# A minibinder for a helix and strand edge of a nucleotidyltransferase domain

The binder covers an exposed helix and the neighbouring edge of a β-sheet on its target, a polymerase beta nucleotidyltransferase domain-containing protein from Bacillales.

Target sequence: MDLNSADREQILSFLKKIIVETLHDQSVKVYLFGSWARKEEKRTSDIDIALSADSAIPISKWVELRERIEESPLPYRVDLVDLSKADQAMKEKVKKEGILWND

Starting minibinder, 88 residues: NSYYYSPYSKEEIEIFRLFLKDVKRIAKILPPTAFAIAVAILALKYKLSEEVYDEVADIIKKLLASKVNPERTNRLARLFRDYIKRNQ

The two are predicted to dock like this:
């Protein structure tokens, strides 16, 4: 798949598949937030993803996420935010604009 | 790509990735007791945080599950922890 010519929905669908599949065995909610969630992204905008987990996400899952995202043809940087480590401002931002990817 | 707000730093994630690659390689060539000890030696050399030791013990059990019975996998996971304790 050539993601360099893909539209925003193709980019987001590709990333969603990686993250949701990697975390399928975890009790975690995955949210898109930030400029991509507001449809205000620029060519240089990172894709912001928030993770809301009931229990700690194992370090091996963080390794797998990093590998799959870095080995992917995605032409954007991806920021993964564990909400358990986020400050209140970040949590409110995700609450306000977050789009749930796995229900 | 950036993982800015994870509970682990970028360096910690990369170190654990390298550690796992080594663990998977030695699982293919070492017998179970030597493997458990080698994993402990690797964890000490990579200076892994104690907070990941339970996950490493589980990885040892998973990698040995097809090779030895569950009682032995449990003993080998304990050997890993005991070796680290004695050699910290």

At the outset, the binder's first strand lies beside target Val81 and Asp82, the following loop covers target Trp62, and its first and third helices meet the target from Pro58 to Glu67. Every structure and every effect on binding described here comes from computation, and none has been measured. Each variant is compared with the parent, the best design up to that point.

## I13V

Shortening Ile13 in the binder's first helix to valine lowers predicted affinity. Valine still meets target Trp62 and Val63 and adds Arg66, so no lost contact explains the result; it may simply fill the space less well.

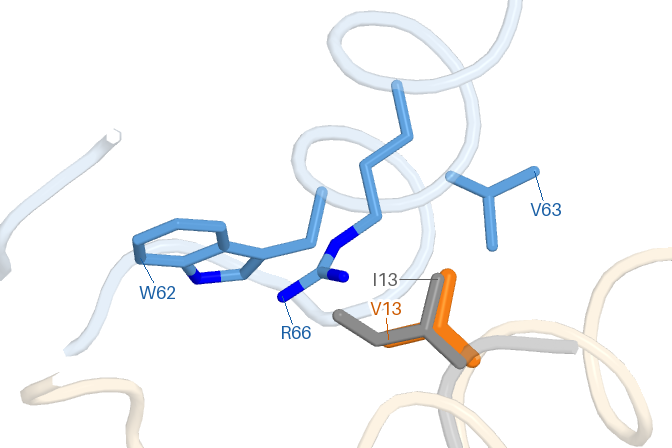
I13V beside target Trp62, Val63 and Arg66, with the old side chain gray, the new one orange and target residues blue. The close-ups each come from a single predicted structure, whose polar contacts are dashed; the text counts only contacts that most of the models share.

## N1V and E55W

With N1V at the binder's tip and E55W in its third helix, predicted affinity falls sharply. Binder Glu55 hydrogen-bonds to the backbone of target Ile59 and Ser60 and to the Ser60 side chain, where the target helix begins. Tryptophan replaces these bonds with packing against target Ala56, Pro58 and Ile59. Binder Val1 gains contact with target Ile69, Glu70 and Leu80, so the lost hydrogen bonds seem the likelier cause.

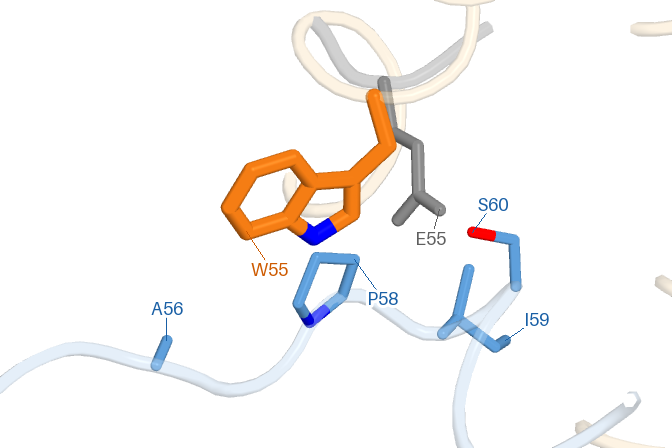
E55W with target Ala56, Pro58, Ile59 and Ser60.

## K10R and E12V

The first-helix pair K10R and E12V comes out behind in the prediction. Binder Lys10 offers a backbone hydrogen bond to target Arg66, whereas arginine lies against that residue, bringing positive charges together, perhaps at a cost. Binder position 12 only grazes target Ile59 in either form.

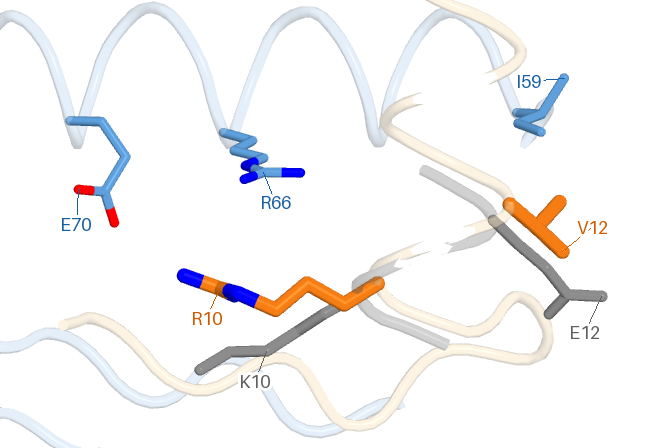
K10R and E12V near target Ile59, Arg66 and Glu70.

## Y4V

Predicted affinity rises with Y4V in the binder's first strand, and this variant becomes the parent. The tyrosine only brushes target Leu80, and valine has no lasting contact. The benefit may be indirect: binder Tyr5 now reaches target Ala86, although contacts from binder Ser6 to target Trp62 and from binder Arg17 to target Glu67 lapse.

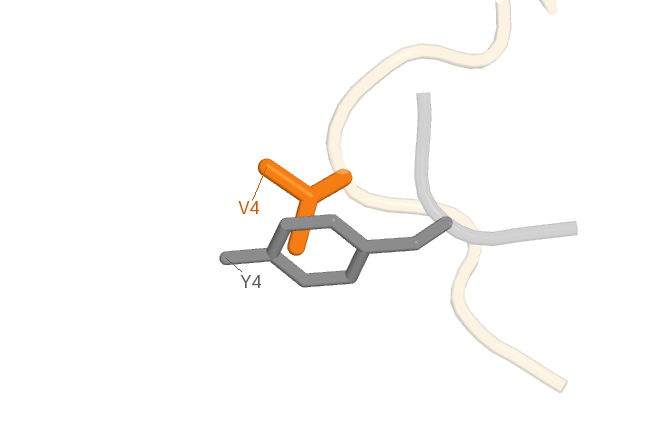
Y4V, with no target residue near enough to draw.

## F16I and E55L

Combining F16I in the first helix with E55L produces a large decrease in predicted affinity. The complex cannot be modelled reliably, leaving the new contacts unknown. In the parent, binder Phe16 covers target Ile59, Ser60 and Val63. Losing that ring, or the hydrogen-bonding group of binder Glu55, could be responsible.

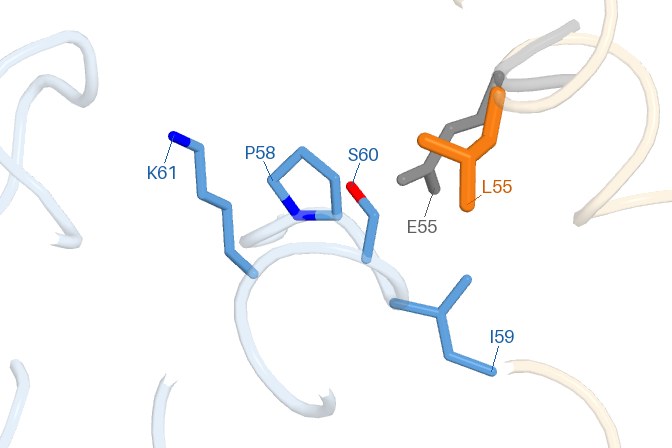
E55L, with the variant laid onto the earlier design's pose, beside target Pro58, Ile59, Ser60 and Lys61.

## Y3N and E55L

Paired with the strand edit Y3N, E55L again comes out far behind in the prediction. No dependable binding geometry emerges. The edits remove the binder Tyr3 ring, which rests on target Arg66, and leave binder position 55 with a side chain that cannot hydrogen-bond.

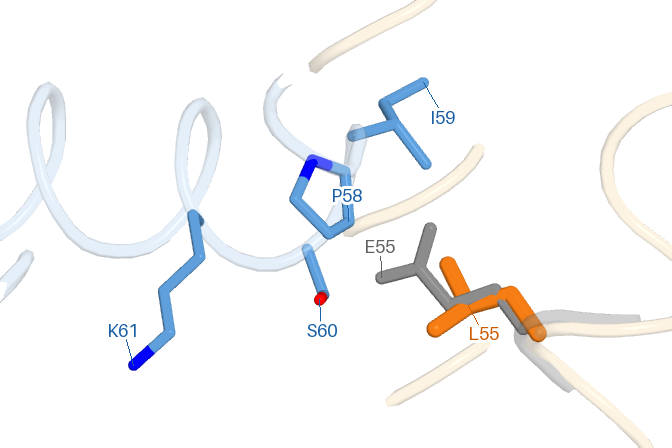
E55L facing target Pro58, Ile59, Ser60 and Lys61.

## P7V and E55H

Predicted affinity falls steeply when the loop edit P7V accompanies E55H. Binder Pro7 nestles against target Trp62, Asp82 and Lys85, while valine keeps only Lys85. Histidine touches target Pro58 but makes none of glutamate's hydrogen bonds, suggesting that polarity is insufficient without suitable geometry.

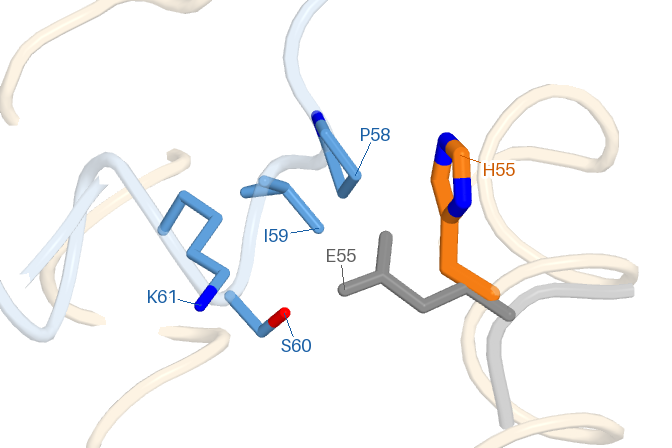
E55H near target Pro58, Ile59, Ser60 and Lys61.

## P7I and E55L

P7I with E55L also greatly decreases predicted affinity. Binder Ile7 retains only target Lys85, binder Leu55 retains only target Pro58, and binder Val52 leaves target Ile59. A new salt bridge between binder Glu14 and target Arg66 evidently does not compensate.

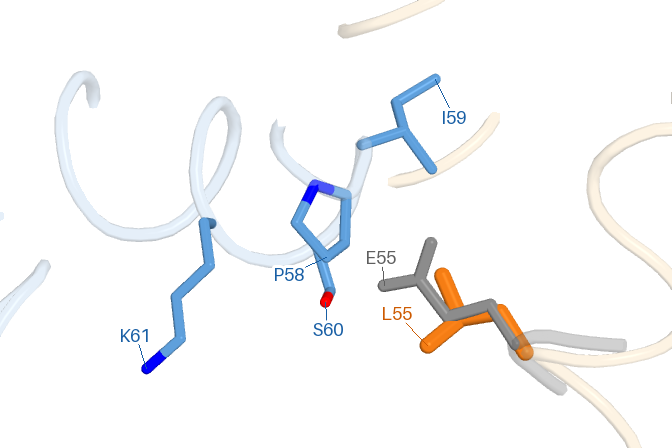
E55L alongside target Pro58, Ile59, Ser60 and Lys61.

## Y3E and E55M

The variant carrying Y3E and E55M lands far behind the parent in the prediction. Its placement on the target is too uncertain to interpret. Methionine approximates glutamate's length without its acceptor oxygens, but exchanging the binder Tyr3 ring for a charge may also matter.

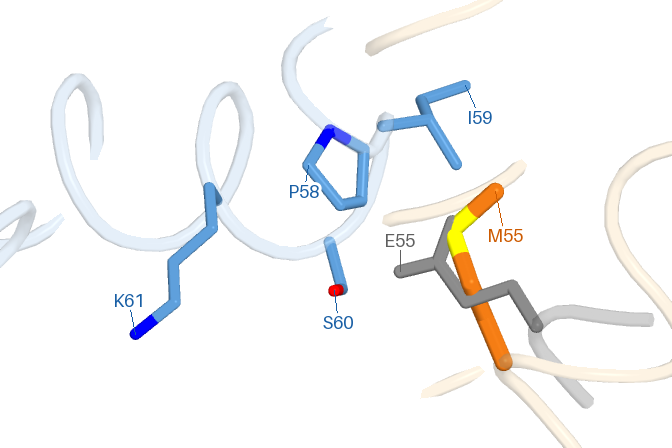
E55M with target Pro58, Ile59, Ser60 and Lys61.

## N1Q and S2V

N1Q and S2V, at the binder's amino terminus, increase predicted affinity, and both are carried forward. Binder Ser2 has a backbone hydrogen bond to target Asp79; valine instead settles against target Ile69, Glu70 and Leu80. Binder Gln1, replacing a loosely held asparagine, pairs its backbone with target Val78, and binder Tyr3 now pairs with target Val78 and Leu80.

The binder's strand thus follows more of the target's sheet edge. Valine's nonpolar surface and preference for strands plausibly help, although the two edits' contributions are not separated.

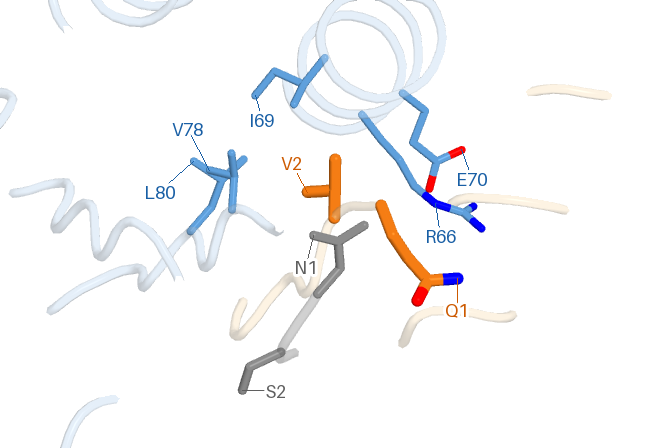
S2V and N1Q, with the old binder laid onto the new pose, near target Arg66, Ile69, Glu70, Val78 and Leu80.

## Q1G

Q1G leaves predicted affinity about level, and the parent keeps glutamine. Glycine preserves the pairing with target Val78, as expected of a bond between backbones, which needs no side chain.

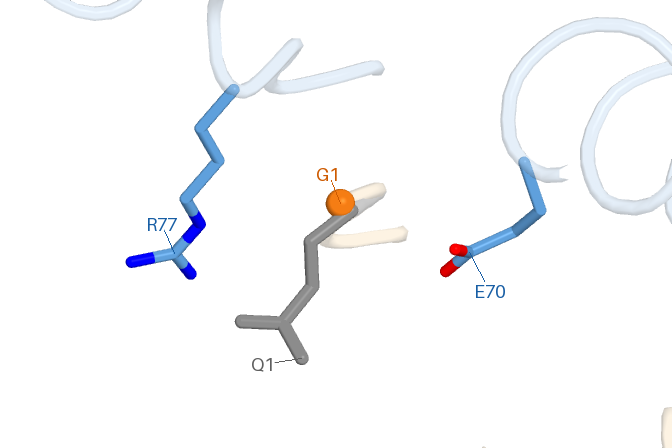
Q1G beside target Glu70 and Arg77.

## E12S

The prediction is essentially unchanged by E12S, which is not retained. Like glutamate, serine at this first-helix position merely skims target Ile59, consistent with a place on the rim of the interface.

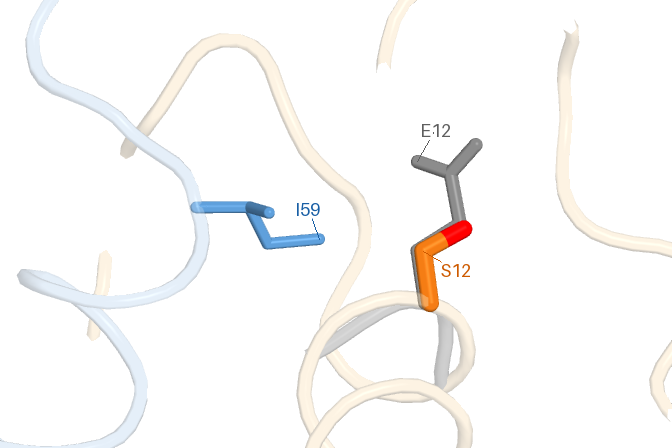
E12S near target Ile59.

## I13M and F16H

Together, I13M and F16H bring a steep fall in predicted affinity. Binder Met13 keeps target Trp62 and Val63 and adds Arg66, while binder His16 keeps all of phenylalanine's neighbours. The contacts alone do not explain the loss, but a smaller, more polar ring may be a poor cover for target Ile59 and Val63.

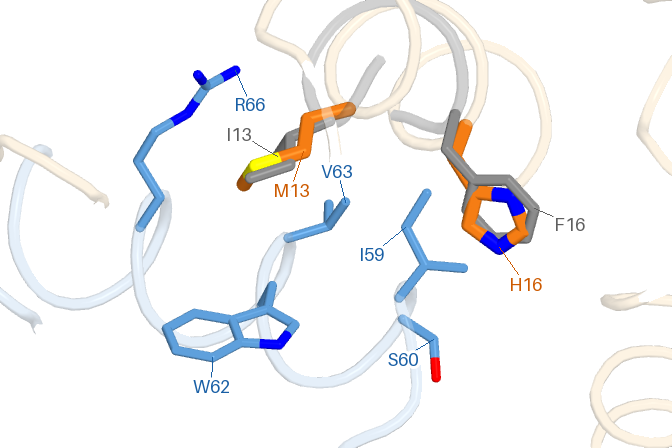
I13M and F16H against target Ile59, Ser60, Trp62, Val63 and Arg66.

## F16R

On its own, F16R sharply decreases predicted affinity. Arginine reaches target Ile59 and Val63 but loses Ser60, and binder Ile13 shifts from target Trp62 to Ile59. A flexible, charged side chain appears ill suited to this largely nonpolar patch.

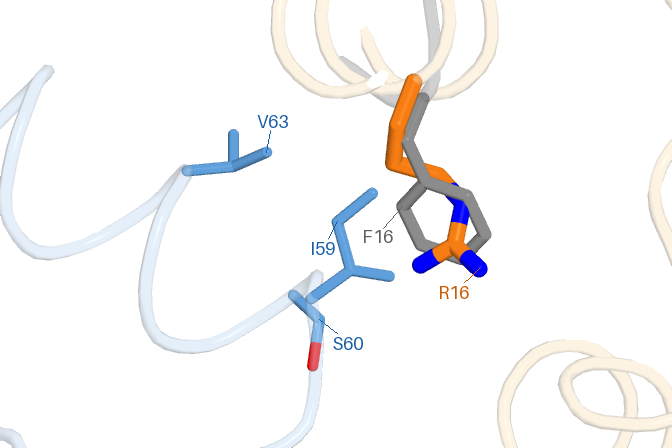
F16R with target Ile59, Ser60 and Val63.

## Y5E

Predicted affinity holds roughly steady with the strand edit Y5E, and the parent stays. Glutamate gives up tyrosine's packing and hydrogen bond with target Lys85, yet still touches target Val81 and pairs with the backbone of Leu80 and Asp82. The pairing seems to matter more than the ring.

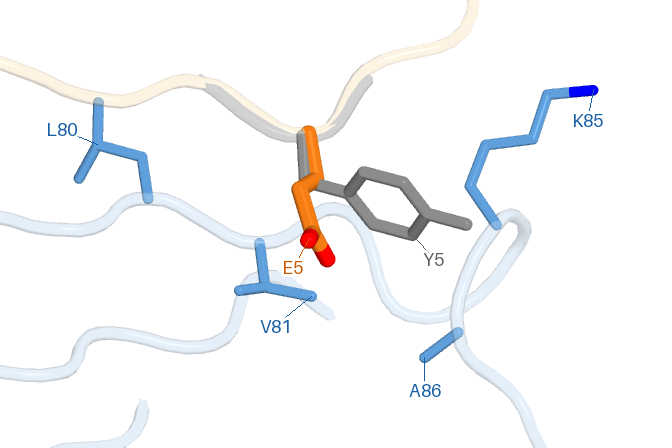
Y5E beside target Leu80, Val81, Lys85 and Ala86.

## Y8I and E14D

Y8I in the loop and E14D in the first helix come out far behind in the prediction. Binder Tyr8 spans target Ile59 and Trp62, whereas isoleucine reaches only Ile59. Binder Asp14 forms a salt bridge with target Arg66, which the parent's glutamate scarcely contacts. Lost aromatic packing is the more plausible cause, though neither edit is tested alone.

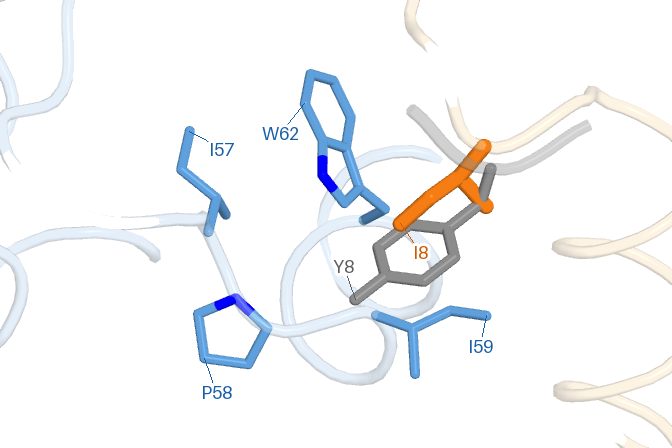
Y8I near target Ile57, Pro58, Ile59 and Trp62.

## V4M and E55N

With V4M and E55N, predicted affinity rises, giving a new parent. Binder Val4 by now touches target Trp62, and the longer methionine extends to target Arg66 and Leu80 as well. Binder Asn55 preserves the hydrogen bonds to target Ile59 and Ser60. The first turn of a helix exposes backbone NH groups, which a neutral amide oxygen can cap much as a carboxylate does.

Elsewhere, binder Lys62 gains a salt bridge with target Asp25, while binder Arg17 loses its bridge with target Glu67. The improvement cannot be assigned to either edit alone.

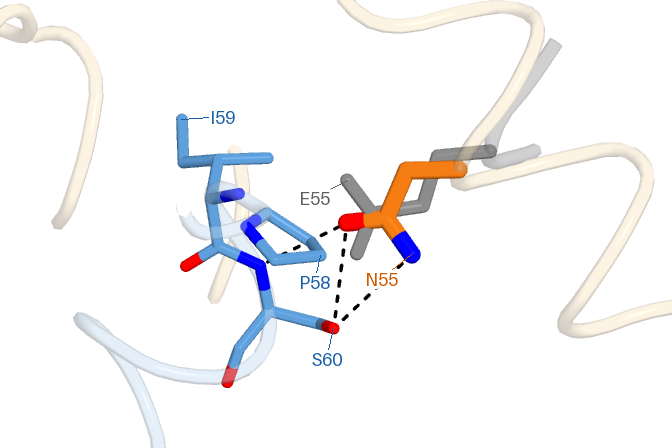
E55N facing target Pro58, Ile59 and Ser60.

## K62Q

K62Q, in the binder's third helix, makes little difference to predicted affinity and is not adopted. The salt bridge with target Asp25 disappears without replacement, suggesting that it contributes little, as is common for ion pairs exposed to water.

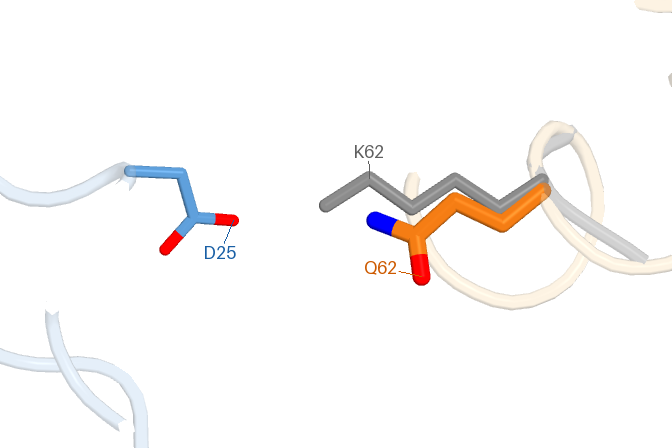
K62Q near target Asp25.

## F16L and R17L

Predicted affinity falls a long way with the adjacent edits F16L and R17L. Binder Leu17 keeps arginine's contacts with target Val63 and Glu67 and removes a positive charge near target Arg66. Binder Leu16, however, loses target Ser60, and binder Asn55 loses its hydrogen bonds to that serine. New bonds from binder Tyr8 to the target backbone do not make up the difference. The phenylalanine ring may help to seat the neighbouring helix cap.

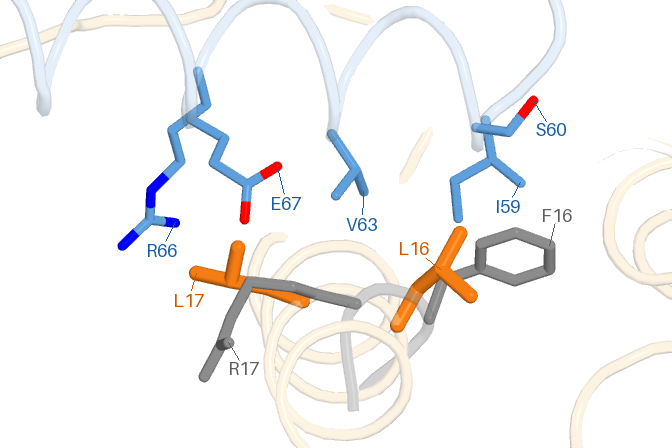
F16L and R17L with target Ile59, Ser60, Val63, Arg66 and Glu67.

## The design with N1Q, S2V, Y4M and E55N

The best design overall is the parent produced by V4M and E55N, which also carries N1Q and S2V. It comes out far ahead of the starting design in the prediction, and its interface is modelled with confidence.

Final sequence: QVYMYSPYSKEEIEIFRLFLKDVKRIAKILPPTAFAIAVAILALKYKLSEEVYDNVADIIKKLLASKVNPERTNRLARLFRDYIKRNQ

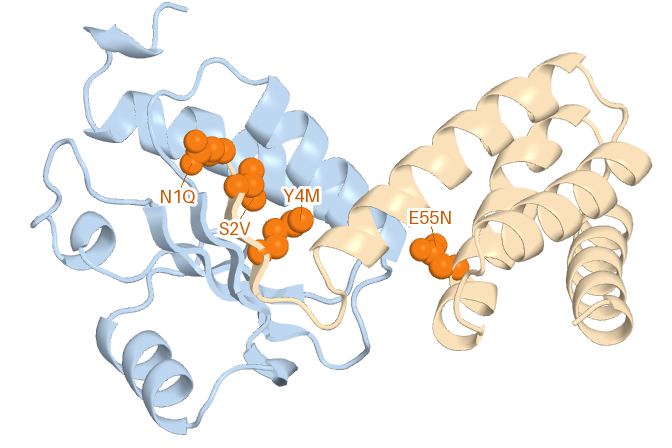
The whole final complex, with the target pale blue, the binder pale orange and side chains that differ from the start as orange spheres.

## What this target wants from a binder

The predictions favor a close nonpolar cover over target Ile59, Trp62 and Val63, supplied by binder Phe16, Ile13, Tyr8 and Pro7. Single edits argue against arginine at binder position 16 and valine at 13; support for keeping the loop's proline and aromatic ring comes only from paired edits.

At the start of the target helix, they favor a well-placed hydrogen-bond acceptor at binder position 55, either asparagine or glutamate. Leucine, methionine, tryptophan and histidine appear best avoided, although each is tested only alongside another edit.

Along target Val78 to Asp82, they favor extended backbone pairing, with nonpolar side chains such as binder Val2 and Met4 reaching between the target's strand and helix. Binder positions 1, 5, 12 and 62 tolerate the single edits tried, and an added salt bridge to target Arg66 is not predicted to rescue a design that gives up central packing or the helix cap.